Scientist: What surface of the target does this binder cover?

Colleague: A patch of bacterial dephospho-CoA kinase where a helix near the N-terminus turns into a strand, beside the C-terminal helix. The binder is a nanobody. All structures and binding outcomes here are computed, and none is measured.

Scientist: Here is the target sequence: MILIALTGGIGSGKSRAAAILEEFGAHSISADRLARETLERGEDGYNEVVAFFGDEILSEGQIDRQKLAKIVFNDAEALEKLESITHPLVRNKFISETRTLPENAVVVYEIPLLAESISRQKQLDFDHVIVLESNTELRIARLVERGMSAKDAQLRIATQHSDEQRKKIATHLINNEGTLEELMSELSAWWKTFISPDFAK

And the starting nanobody: EVKLVESGGGLVQPGGSLRLSCAASGFTFSMHLMGWYRQTPGKQRDLVADINVFGNTNYGDSVKGRFTISRDNTKNTVYLQMNSLKPEDTAVYYCARRRREDGETYYYWGQGTQVTVSS

Numbering runs sequentially along each chain, without an antibody scheme. What does His32Tyr do in the binder's CDR1?

Colleague: It is predicted to be harmless, with no real gain. His32 lies against target Glu23 and hydrogen-bonds to it. Tyrosine keeps the contact without the bond, while the backbone of binder Asp102 gains a bond to target Arg36. The starting design remains the incumbent, our best so far.

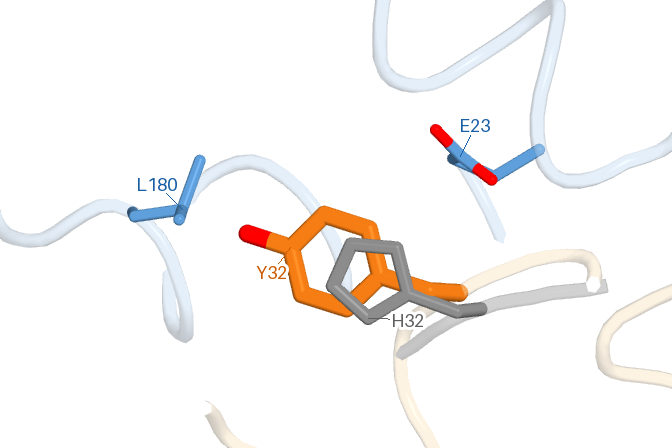
His32Tyr near target Glu23 and Leu180, with the old side chain gray, the new one orange and target residues blue. Here and below, any dashes link polar atoms that lie close in one sampled model; the text goes by what most predictions agree on, which may be fewer bonds.

Scientist: And Ser30Arg, in the same loop?

Colleague: Predicted affinity is essentially unchanged, so the incumbent stays. Serine only grazes target Met184, and arginine only grazes target Glu181, which suggests this position is too peripheral to matter much.

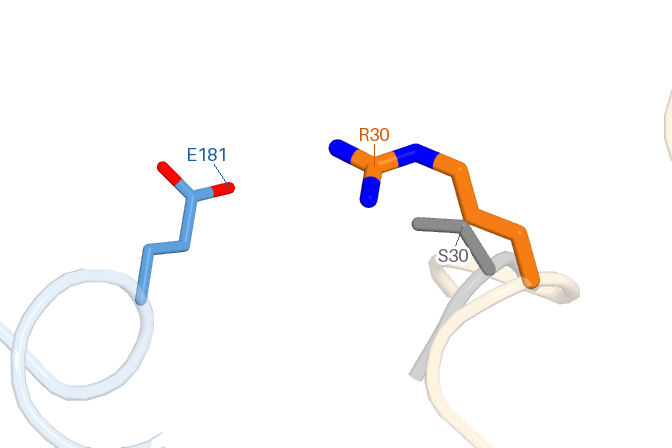
Ser30Arg beside target Glu181.

Scientist: What about Arg100Lys in CDR3?

Colleague: That is a large predicted loss, and it is dropped. Arg100 hydrogen-bonds to target His27. Lysine retains the charge but lacks arginine's flat, branched bonding group. That may matter, but the mutant cannot be placed reliably on the target, so the cause is uncertain.

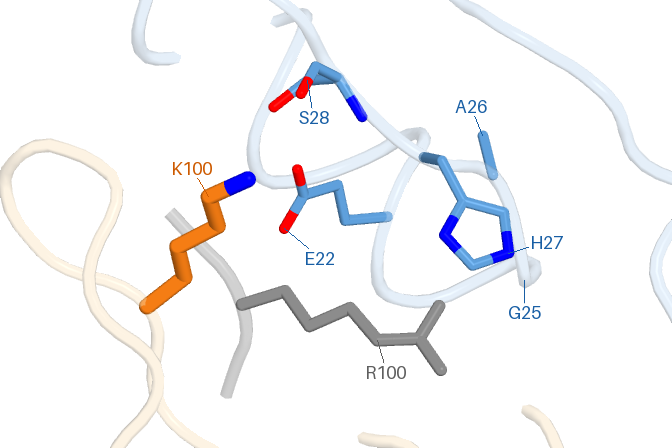
Arg100Lys laid onto the earlier design's pose, with target Glu22, His27 and Ser28.

Scientist: How does Asn56Glu in CDR2 fare?

Colleague: It is expected to enhance affinity greatly, and becomes the incumbent. Asn56 has no lasting contact, whereas glutamate hydrogen-bonds to target Trp191 and Ser196 and rests against Phe199. Its extra length probably brings a good acceptor within reach of those donors.

The binder also shifts. Its Arg98 now bonds to the backbone of target Ala26, its Glu104 meets target Arg33, and its Thr105 bonds to target Glu22, so the benefit may be partly indirect.

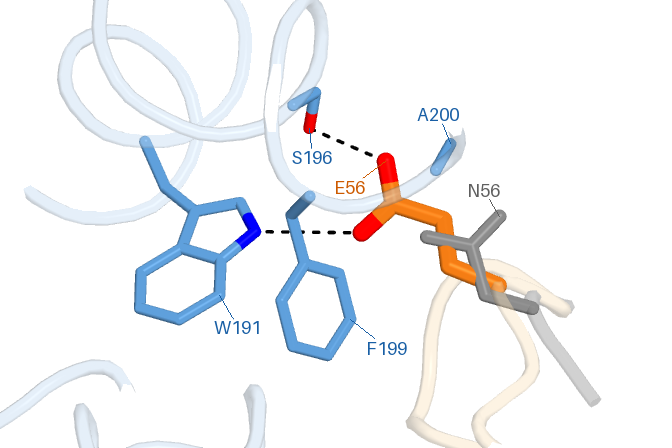
Asn56Glu with target Trp191, Ser196, Phe199 and Ala200.

Scientist: With Glu56 in place, what does Arg100Tyr do?

Colleague: It is predicted to improve binding. In the shifted pose, Arg100 lies across target Ala18, Ala19, Glu22 and Ser28, hydrogen-bonds to Ser15 and Ser28, and forms salt bridges with Glu22 and Glu110. Tyrosine covers the same patch and hydrogen-bonds to Glu110. Meanwhile, target Glu22 gains a salt bridge with binder Arg98 and loses its bond to binder Thr105.

A flat ring plausibly suits the small alanines, while Arg98 takes over the charge pairing. The incumbent now carries Asn56Glu + Arg100Tyr.

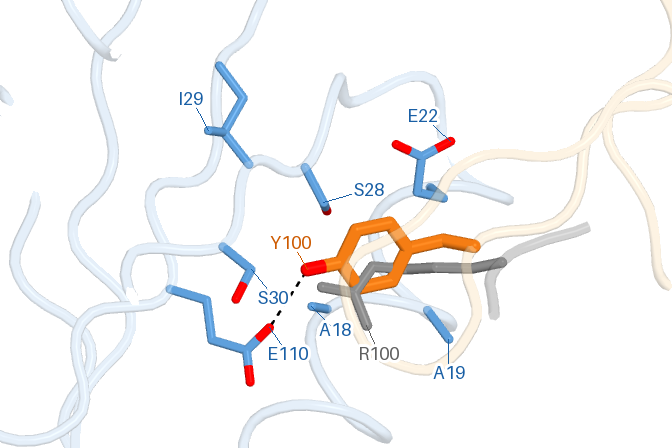
Arg100Tyr with target Ala18, Ala19, Glu22, Ser28 and Glu110.

Scientist: What happens with Tyr100Gln?

Colleague: Affinity is expected to fall sharply. Glutamine still meets target Ala19 and Glu22 and hydrogen-bonds to Ser28, but gives up Ala18 and Glu110. The new bond apparently cannot replace the ring's breadth and reach.

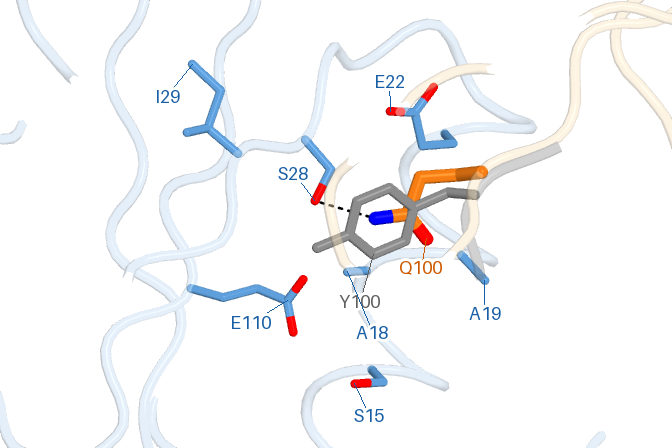
Tyr100Gln among target Ala18, Ala19, Glu22, Ser28 and Glu110.

Scientist: And Asn52Tyr + Phe54Leu, both in CDR2?

Colleague: Together they are predicted to be harmful. Asn52 hydrogen-bonds to the backbone of target Phe24; tyrosine loses that bond, though it touches Phe24, Gly25 and Phe199. Binder Phe54 nestles among target Phe24, Ser188, Trp191 and Lys192, and leucine keeps all but Ser188.

Elsewhere, binder Met31 and Val53 gain contacts, but the links from binder Glu56, Arg98 and Glu104 to target Trp191, Ala26 and Arg33, respectively, disappear. The blame cannot be divided between the mutations, and neither is kept.

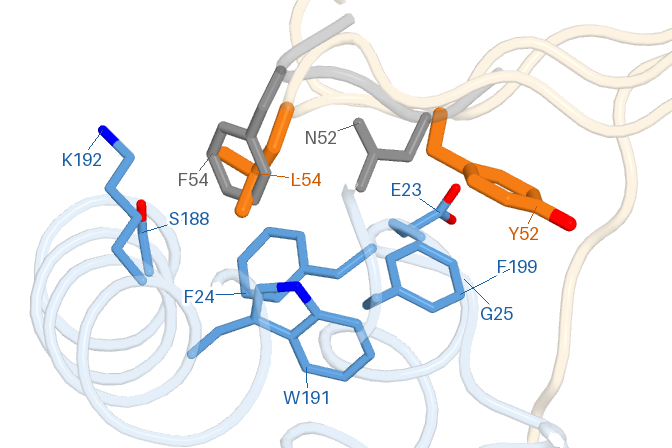
Asn52Tyr + Phe54Leu with target Phe24, Gly25, Ser188, Trp191, Lys192 and Phe199.

Scientist: Back in CDR3, what about Tyr100Ser?

Colleague: It is predicted to impair binding severely. Of tyrosine's target partners, serine retains only Glu22, and a new contact between binder Glu56 and target Ala200 does not compensate. A hydroxyl so near the backbone presumably cannot reach target Glu110.

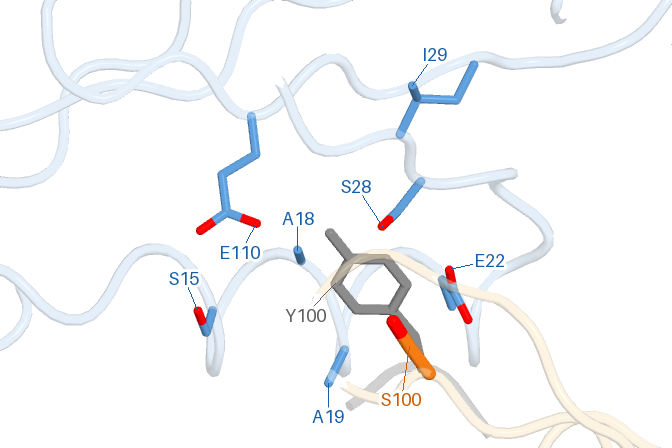
Tyr100Ser near target Ala18, Ala19, Glu22 and Glu110.

Scientist: What does Arg98Gly do in that loop?

Colleague: It brings a large predicted loss. Arg98 forms a salt bridge with target Glu22 and bonds to the backbone of Ala26. Glycine makes no stable contact, and the pose moves. Arginine probably anchors the loop, though glycine's flexibility could also contribute.

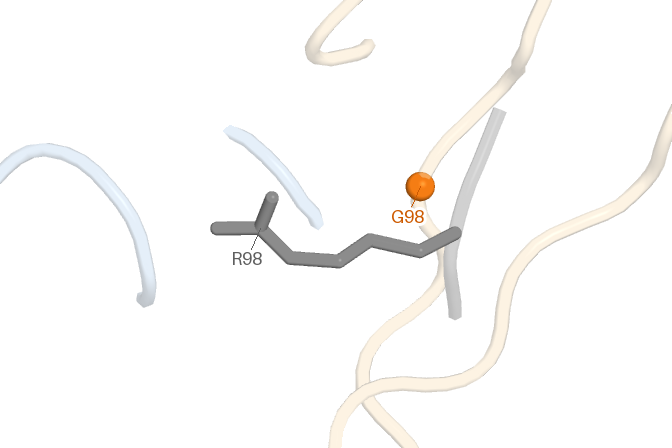
Arg98Gly, with the old binder laid onto the new pose and no target residue close enough to draw.

Scientist: How about Glu56Thr + Tyr100Pro?

Colleague: This mutant is expected to reduce affinity greatly. Threonine stays against target Phe199 but loses the bonds to Trp191 and Ser196, along with the incumbent's salt bridge to Lys192. Proline touches only target Ala19 and Glu22.

Binder Arg98 also loses its salt bridge and Met31 a contact, although binder Val53, Phe54 and Asp102 gain partners. With both loops altered, neither mutation's share is clear.

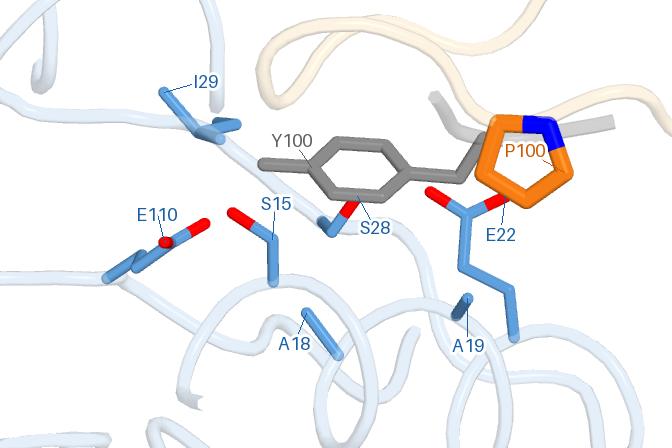
The Tyr100Pro mutation with target Ala18, Ala19, Glu22 and Glu110.

Scientist: And Glu56Val + Tyr100Met?

Colleague: That pair is also predicted to be very harmful. Methionine covers the same target patch as tyrosine but makes no bond to Glu110, and valine merely brushes target Phe199. Binder Val53 gains contacts, while Arg98 again loses its salt bridge. Nonpolar contact seems insufficient to replace the polar links, though the two mutations cannot be judged separately.

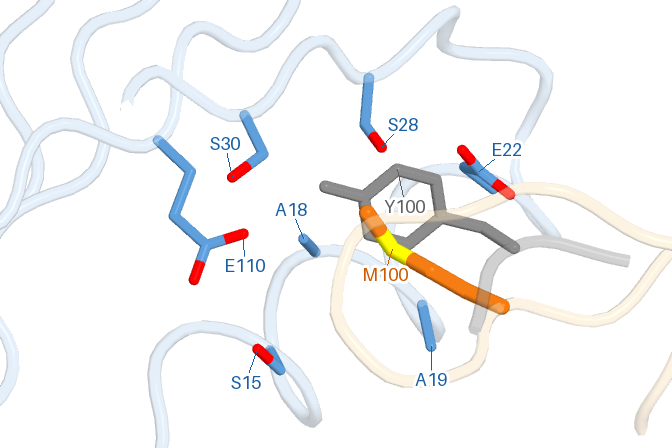
The Tyr100Met mutation with target Ala18, Ala19, Glu22, Ser28 and Glu110.

Scientist: What about Tyr100Val alone?

Colleague: It is a predicted loss. Valine touches target Glu22 but leaves Ala18, Ala19, Ser28 and Glu110 behind, probably because it is too short to span the patch.

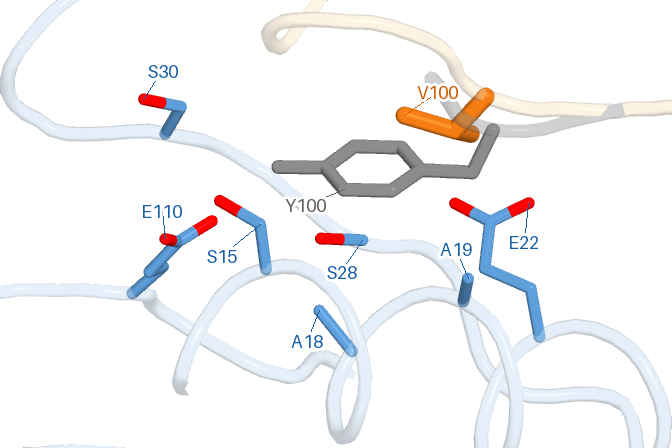
Tyr100Val beside target Ala18, Ala19, Glu22 and Ser28.

Scientist: And Tyr100Thr?

Colleague: It is expected to reduce affinity, so tyrosine stays. Threonine touches and hydrogen-bonds to target Glu22 but reaches none of tyrosine's other partners. The contacts do not explain why threonine and valine are predicted to cost less than glutamine.

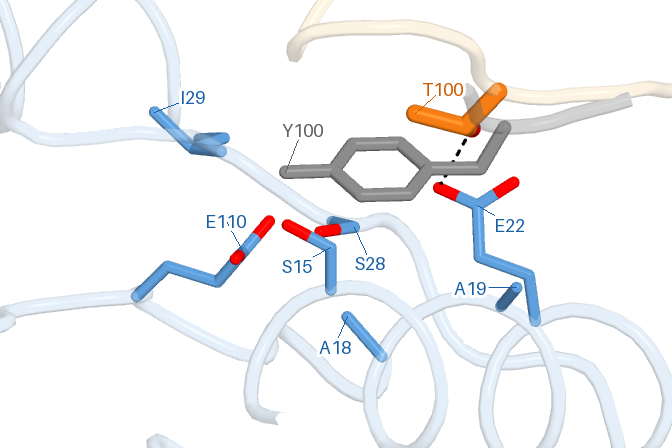
Tyr100Thr with target Ala18, Ala19, Glu22, Ser28 and Glu110.

Scientist: In CDR2, what does Asn52Arg do?

Colleague: It is predicted to impair binding greatly. Arginine lies against target Phe24 and Gly25 but lacks asparagine's bond to the Phe24 backbone. Binder Val53 trades target Phe24 for Glu23, and binder Glu56 loses its bond to target Trp191, although binder Asp102 gains one to target Ser15.

The mutant carrying Asn52Tyr loses the same Phe24 and Trp191 bonds, suggesting that bulk here disturbs how CDR2 sits.

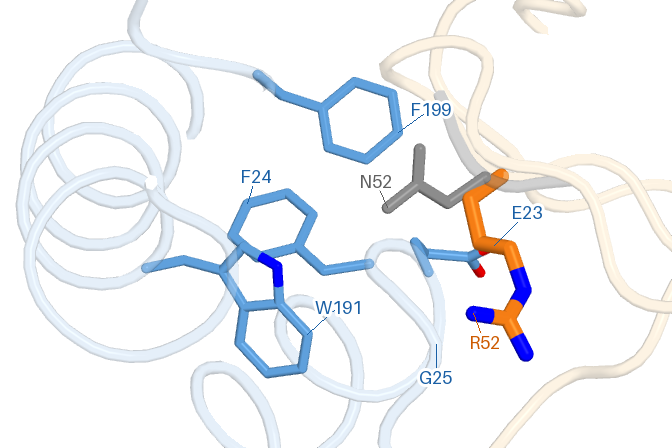
Asn52Arg with target Glu23, Phe24, Gly25, Trp191 and Phe199.

Scientist: What about Thr57Tyr + Asn58Leu, further along CDR2?

Colleague: The pair is predicted to be helpful and joins the incumbent. Position 57 stays marginal: threonine skims target Phe199, and tyrosine skims Phe199 and Ala200. At 58, a hydrogen bond to target Asn104 gives way to leucine nestling among Pro102, Asn104, Ala105 and Phe199.

Binder Leu47 and Asp61 also reach target Pro102, and binder Leu33 meets target Gly25, while binder Met31 leaves target Met184. Leucine plausibly suits this largely nonpolar patch, but no mutant isolates its effect.

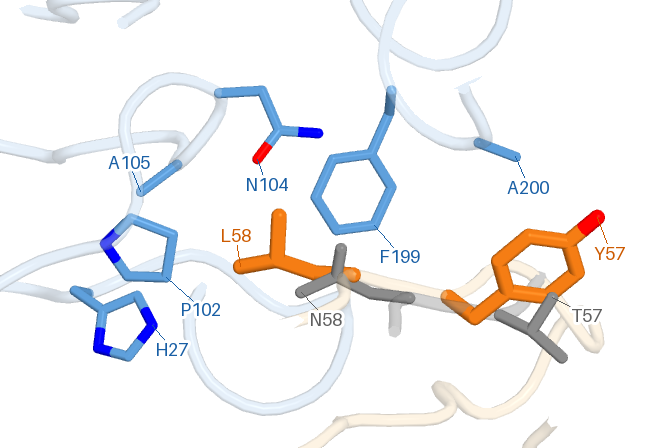
Thr57Tyr + Asn58Leu with target Pro102, Asn104, Ala105, Phe199 and Ala200.

Scientist: Which design comes out best overall?

Colleague: The one carrying Asn56Glu + Thr57Tyr + Asn58Leu + Arg100Tyr. It shows a large predicted gain over the start, with a confidently modelled interface.

Its sequence is: EVKLVESGGGLVQPGGSLRLSCAASGFTFSMHLMGWYRQTPGKQRDLVADINVFGEYLYGDSVKGRFTISRDNTKNTVYLQMNSLKPEDTAVYYCARRRYEDGETYYYWGQGTQVTVSS

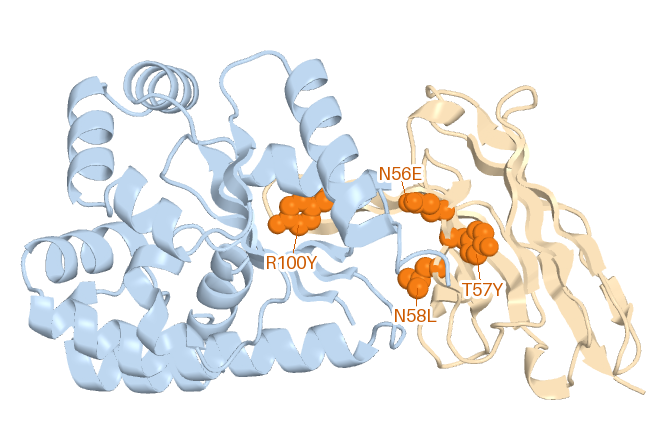
The whole final complex, with the target pale blue, the binder pale orange and side chains that differ from the start as orange spheres.

Scientist: So what does this target want from a binder?

Colleague: In CDR2, the predictions favor a compact asparagine at 52 bonding to the backbone of target Phe24, and glutamate at 56 reaching target Trp191 and Ser196. They favor Tyr57 and Leu58 as a pair, with leucine against the nonpolar patch around target Pro102 and Phe199. Binder Phe54 sits beside the target's aromatic Phe24 and Trp191, though its own contribution is not isolated.

In CDR3, they favor arginine at 98 to pair with target Glu22 and bond to nearby backbone, and tyrosine at 100 to cover target Ala18 and Ala19 while reaching Glu110.

The mutations at binder positions 30 and 32 make little predicted difference. The predictions argue against bulk at 52, removing the side chain at 98, smaller substitutes for tyrosine at 100, and giving up the polar bonds at 56 and 100 together.